Scientist: The target is a DUF2493 domain-containing protein: MKVIIAGGRDFQDYDTLKLKCNFTLSKSIDVEVVSGTCKGVDLLGERYAKEKDYPVKQFPADWSKGKSAGPIRNKQMAEYADGLIAFWDGKSKGTKNMIDLALSKGLKVQVYNY

The starting antibody Fv, numbered sequentially along its heavy (H:) and light (L:) chains, is: VH: QVQLVQSGAEVKKPGASVKVSCKASGYTITDFFMHWVRQAPGQGLEWMGRIFPIIDYTKYAPRLQDRVTMTRDTSTSTVYMELSSLRSEDTAVYYCARMGWHDEDYWGQGTTVTVSS VL: DVVMTQSPLSLPVTLGQPASISCKSSQSLLFGGNPNDLNWFQQRPGQSPRRLIYWGSKRASGVPDRFSGSGSGTDFTLKISRVEAEDVGVYYCMQDYKHGETFGQGTRLEIK

Predicted structure:
Amino acid sequence: MKVIIAGGRDFQDYDTLKLKCNFTLSKSIDVEVVSGTCKGVDLLGERYAKEKDYPVKQFPADWSKGKSAGPIRNKQMAEYADGLIAFWDGKSKGTKNMIDLALSKGLKVQVYNY
Amino acid sequence: QVQLVQSGAEVKKPGASVKVSCKASGYTITDFFMHWVRQAPGQGLEWMGRIFPIIDYTKYAPRLQDRVTMTRDTSTSTVYMELSSLRSEDTAVYYCARMGWHDEDYWGQGTTVTVSS
Amino acid sequence: DVVMTQSPLSLPVTLGQPASISCKSSQSLLFGGNPNDLNWFQQRPGQSPRRLIYWGSKRASGVPDRFSGSGSGTDFTLKISRVEAEDVGVYYCMQDYKHGETFGQGTRLEIK
Repeated sequence: MKVIIAGGRDFQDYDTLKLKCNFTLSKSIDVEVVSGTCKGVDLLGERYAKEKDYPVKQFPADWSKGKSAGPIRNKQMAEYADGLIAFWDGKSKGTKNMIDLALSKGLKVQVYNY
Repeated sequence: QVQLVQSGAEVKKPGASVKVSCKASGYTITDFFMHWVRQAPGQGLEWMGRIFPIIDYTKYAPRLQDRVTMTRDTSTSTVYMELSSLRSEDTAVYYCARMGWHDEDYWGQGTTVTVSS
Repeated sequence: DVVMTQSPLSLPVTLGQPASISCKSSQSLLFGGNPNDLNWFQQRPGQSPRRLIYWGSKRASGVPDRFSGSGSGTDFTLKISRVEAEDVGVYYCMQDYKHGETFGQGTRLEIK
């Protein structure tokens, strides 16, 4: 199960992230966490993976591509992964882009509103 | 305790529309997909589509996509399925269901829709 | 469109004997290279469907271990090692691979 853990850059509640990821992934096997390497949820997701001894696959943005760097990286993650767990404030455009791409690629999607 | 409670039985004439409601309790409806599945008398299960209530996302079965619309009202924790241009072949029990990634499925009680002249 | 084809459509079985139901998909259901997006549902008379198997072979919570799923890619099998009276009903395979869901036609299991 290759799962993207993504969301707001301002999200810092690791205990909530851990609880929700434990719940969502409780019956998943061979979990690999896919990270966009941003602050907030992406890094907390990498911490979660390390605590669970799950491998991590990183997709850093290529900032030489300007404003399209984030969306390009998100598309690469959606093409690689099987699912998305998102923590979304209902406002972040980057998180919405990740959700929209995951839905368009037919990934399993779980969104936790904060 | 997750519960899905559907609106009552409907009798319709051909060419009419029907709108079935599914009220959810015991969880946050914006966190999960809601599916609609129907079953004609003596027939198998037919998946109609799904809605993701947190955004304006729907996916419909190709056979029905011209006639089905799924909507939500997050303030009342309710999802709706509307089927237009009804035919006698649309006579069925209509279920809403929250299906998990693996299991933990919850089904509504079903709504009987009868389309007759 | 992913087409799911079950066989047999009618399955009379003697109590205590094994039963086997086949399901074939028109395309591979491998999800992420390992788990298959193939489910088996049971519908007892007058009841809502119940998931028995997910990912081709994993039993859902509370499902007896006499039920087992096997297969990969396009060919899947549900087995009941010893049929009990409570197993009467219709069994459906269902794919949930990426862009929608499709049920098989159903297999009616009856005690003969």

Colleague: All structures and effects on binding here are a model's presumably reasonable guesses, not measurements.

Scientist: The first round is L:F31N/L:H99F. L:F31 rests against the target's M1, D82 and K108, and L:H99 against its K105. What happens?

Colleague: Predicted affinity is about the same, so the start remains the parent. L:N31 only grazes D82, while L:F99 spreads over target S104, K105 and G106. A loss at one site may offset a gain at the other.

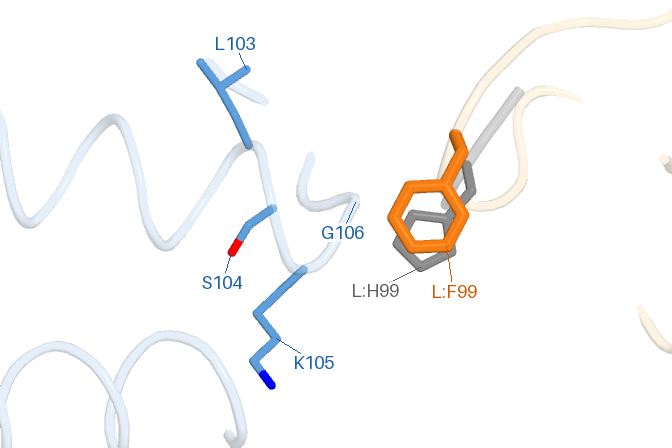
L:H99F beside target S104, K105 and G106, with the old side chain gray, the new one orange and target residues blue. Throughout, dashed lines are the polar contacts of just the one model drawn; the text goes by what most predictions agree on, which may be fewer bonds.

Scientist: And H:W101F/L:F31I? Along with L:F31, this changes a CDR-H3 tryptophan touching target M1, V3, T24, G83, L84 and K108 through Q110.

Colleague: By the model, it is far less likely to bind, and the parent stays. No reliable pose emerges. Shrinking both aromatics may remove too much contact surface, but their effects can't be separated here.

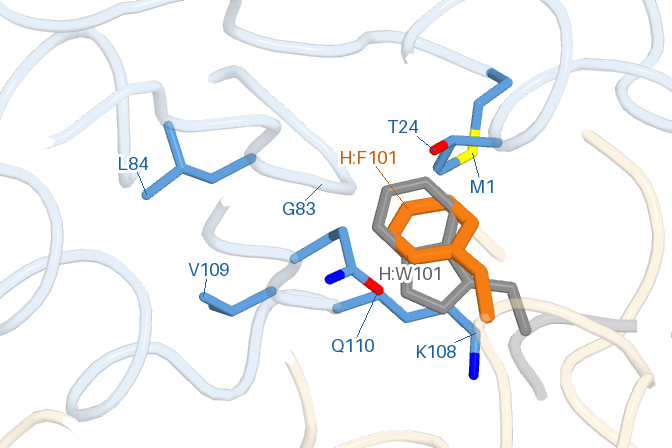
H:W101F among target M1, T24, L84 and K108.

Scientist: What about H:D31L/H:E104D? H:D31 makes a backbone hydrogen bond to target Q110 and leans on Y112, while H:E104 just brushes F23.

Colleague: The pair is predicted to be tolerated, without gain, and isn't kept. H:L31 loses Y112 but retains the Q110 bond, presumably because that needs only its backbone. H:D104 has no lasting contact, though there was little to lose.

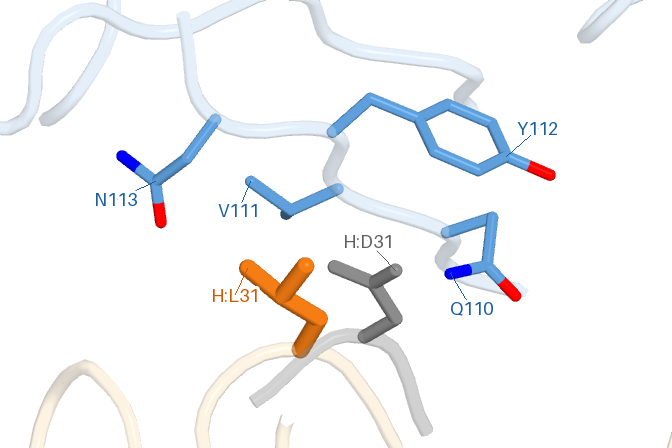
H:D31L near target Q110 and Y112.

Scientist: Next is H:F33W, in CDR-H1, where the phenylalanine lies against L103 on a target helix.

Colleague: This is predicted to bind more tightly and becomes the parent. H:W33 keeps L103 and hydrogen-bonds to the backbone of V109, on a target strand. Tryptophan has a ring NH that phenylalanine lacks, which likely explains the gain, although neighboring contacts shift too.

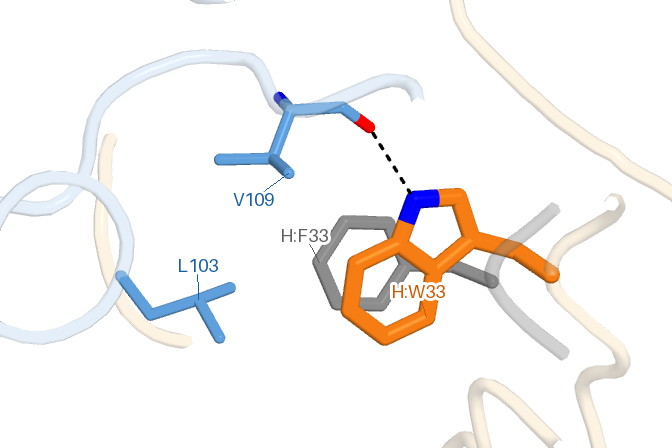
H:F33W with target L103 and V109.

Scientist: Then H:D31L/L:N34Q? In this parent, H:D31 meets target Q110 and Y112 and also bonds to the N113 backbone. L:N34 sits against target M1 and hydrogen-bonds to its backbone.

Colleague: Predicted affinity is far lower, so both are dropped. H:L31 keeps Q110 and Y112 but loses N113. L:Q34 leaves M1 and only skims target K2 and D82. Since H:D31L was tolerated earlier, I suspect the longer glutamine misplaces its amide, but that comparison involves a different parent.

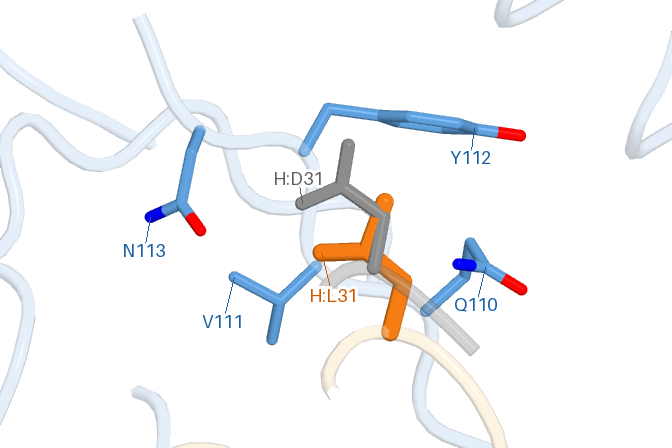
H:D31L alongside target Q110 through N113.

Scientist: How does H:W101Y/L:F31M/L:G32A fare? H:W101 now also reaches target L25 and I85, L:F31 still meets M1, D82 and K108, and L:G32 lightly touches K2 and D82.

Colleague: It is far inferior by the score and is discarded. The model cannot place the antibody with confidence. Losing the broad tryptophan ring is a plausible cause, though either light-chain mutation could contribute.

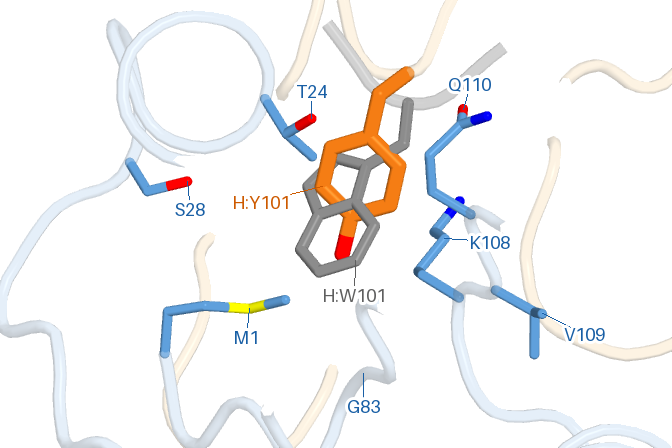
H:W101Y among target M1, T24, G83 and Q110.

Scientist: What of H:F52I/L:K98M? H:F52 contacts target V111, and L:K98 lies along G106 in a target loop.

Colleague: The pair is predicted to be severely damaging, so the parent stands. There is no trustworthy pose to interpret. Isoleucine may fit V111 less well than a flat ring, or the lysine may matter.

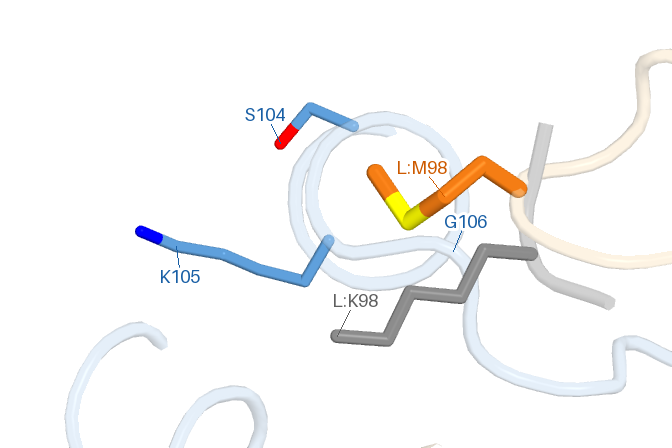
L:K98M near target S104, K105 and G106.

Scientist: And H:F52I/L:K98D, at those same V111 and G106 contacts?

Colleague: The model again finds binding far less likely, with no dependable pose, and the pair is set aside. Neutral and acidic replacements for L:K98 fare alike, but both come with H:F52I, so neither position can be singled out.

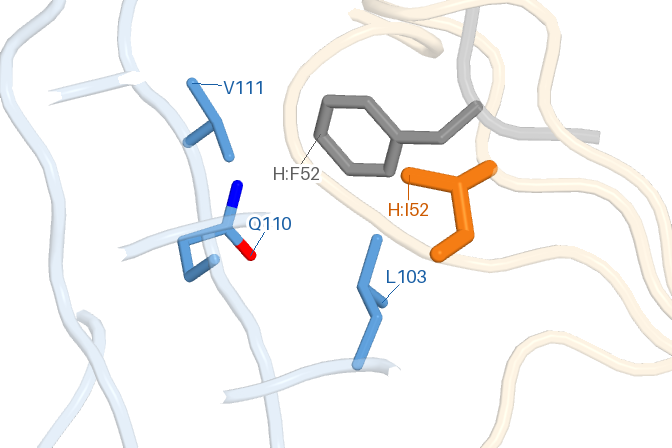
H:F52I beside target L103, Q110 and V111.

Scientist: What does H:W101F do alone? The tryptophan spans target M1, V3, T24, L25, G83 through I85, K108 and Q110.

Colleague: It is predicted to bind more weakly, so tryptophan stays. H:F101 reaches only T24, K108 and Q110. The salt bridge from L:D96 to K108 and the bond from H:D31 to N113 also disappear. A single ring seems too small for this largely nonpolar patch, consistent with both earlier replacements here.

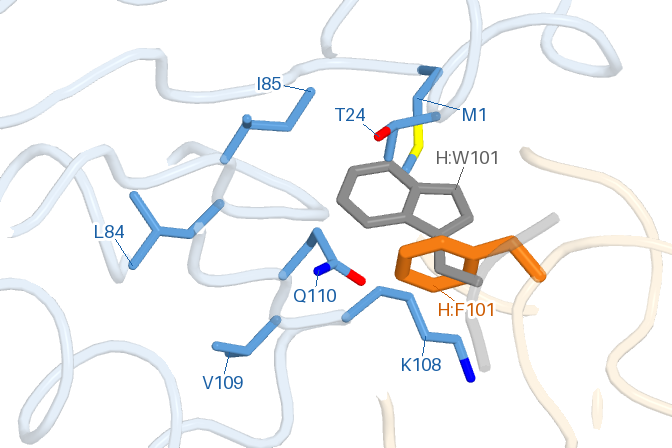
H:W101F with target T24, L84, I85, K108 and Q110.

Scientist: Next comes H:I54L/L:W55Y. H:I54 touches target W88, V111 and N113, and L:W55 rests on S28.

Colleague: Predicted affinity is higher, making this the parent. H:L54 keeps V111 and N113 but leaves W88, while L:Y55 only brushes target M1, K27 and K108. H:F32 gains target F23, yet other contacts vanish, so the contacts don't readily explain the improvement.

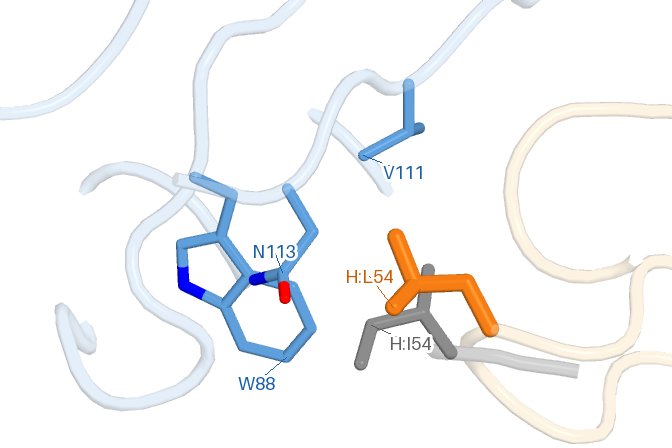
H:I54L beside target W88, V111 and N113.

Scientist: How about H:H102N/H:D103E/L:H99G? H:H102 touches target T24 and K27 and hydrogen-bonds to S28. H:D103 lies against F23, and L:H99 against K105.

Colleague: The trio is predicted to be advantageous and is carried forward. All the new contacts are faint: H:N102 with target F23, S26 and K27, H:E103 with K27, and L:G99 with G106. They offer no clear reason for the gain, and no single mutation can take credit.

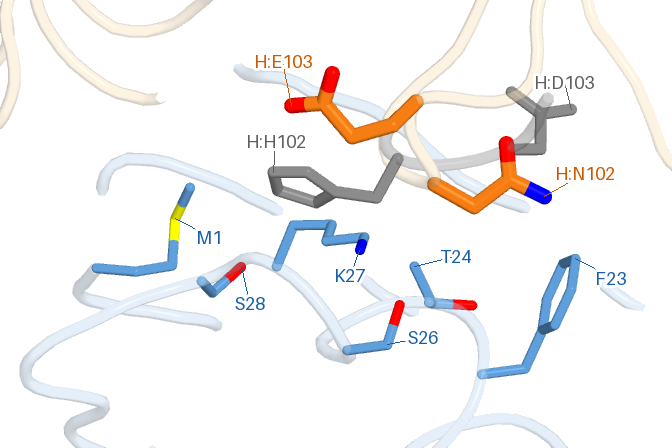
H:H102N/H:D103E near target F23, T24, K27 and S28.

Scientist: And H:I55V, where the CDR-H2 isoleucine sits against target W88?

Colleague: It is predicted to bind far more weakly and isn't adopted. H:V55 still meets W88, H:L54 now does too, and L:Y55 settles against target K108. Valine's missing carbon might loosen the hydrophobic fit, but the contacts don't account for so large a drop.

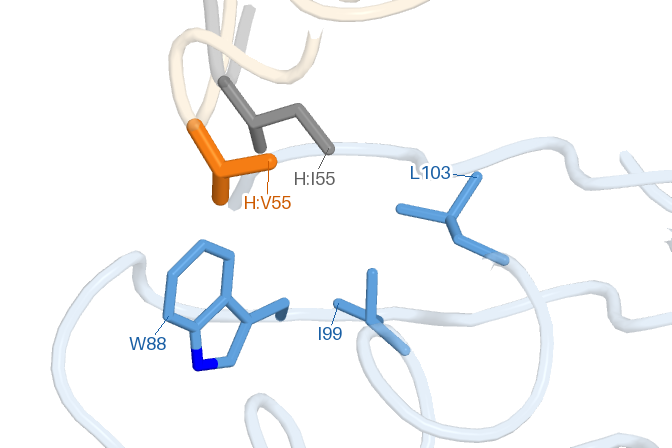
H:I55V with target W88, I99 and L103.

Scientist: What about L:K98S by itself? That lysine still lies along target G106.

Colleague: By the score it is far inferior, so lysine is retained. L:S98 hardly reaches G106. Lysine's length or charge probably matters, which also fits the methionine and aspartate variants and leaves the cost of H:F52I uncertain.

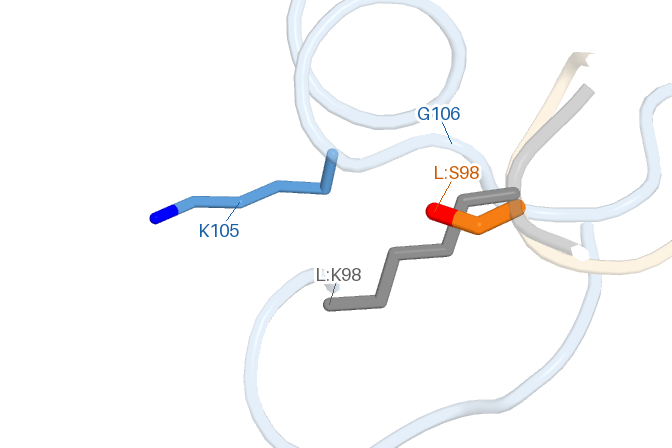
L:K98S beside target K105 and G106.

Scientist: And H:Y57F/L:D96Y? H:Y57 contacts target L103, while L:D96 now only grazes K108.

Colleague: Predicted affinity is lower, and the parent is unchanged. H:F57 keeps L103, L:Y96 lies against K108, and L:Y55 gains target M1. Losing a negative charge near K108 may outweigh the added contact, though the missing hydroxyl of H:Y57 could also count.

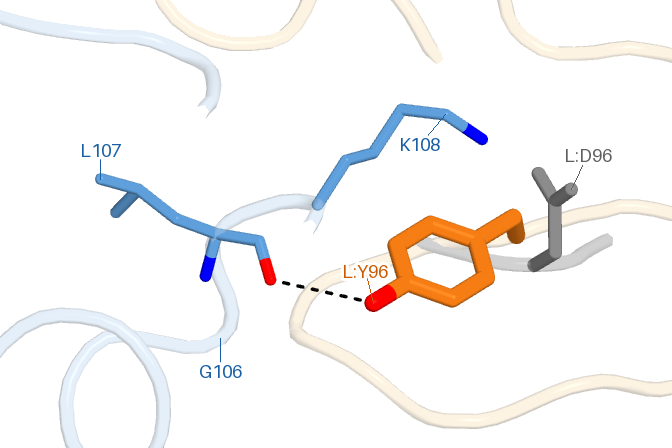
L:D96Y near target G106, L107 and K108.

Scientist: Which design ranks best overall?

Colleague: The one carrying H:F33W/H:I54L/H:H102N/H:D103E/L:W55Y/L:H99G. It has a confidently modelled interface and is predicted to bind far more tightly than the start: VH: QVQLVQSGAEVKKPGASVKVSCKASGYTITDFWMHWVRQAPGQGLEWMGRIFPLIDYTKYAPRLQDRVTMTRDTSTSTVYMELSSLRSEDTAVYYCARMGWNEEDYWGQGTTVTVSS VL: DVVMTQSPLSLPVTLGQPASISCKSSQSLLFGGNPNDLNWFQQRPGQSPRRLIYYGSKRASGVPDRFSGSGSGTDFTLKISRVEAEDVGVYYCMQDYKGGETFGQGTRLEIK

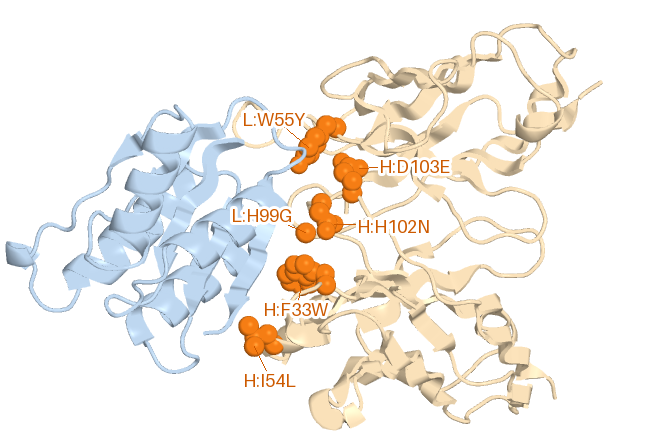
The whole final complex, with the target pale blue, the binder pale orange and side chains that differ from the start as orange spheres.

Scientist: So what does this target want from a binder?

Colleague: The predictions favor two tryptophans: H:W101 covering the patch around target M1, T24 and L84, and H:W33 meeting L103 while bonding to the V109 backbone. They also favor isoleucine at H:55 against target W88 and lysine at L:98 along G106.

Around these, the best design places H:F52 and H:L54 on target V111, H:Y57 on L103 and L:F31 on D82, G106 and L107. L:D37 forms a salt bridge with K108, and the backbones of H:D31 and L:G32 bond to Q110 and K2. Its mutations other than H:F33W are supported only in their groups.

The predictions argue against shrinking H:W101, H:I55 or L:K98 and, less certainly, against replacing H:F52, lengthening L:N34 or removing the acid at L:D96.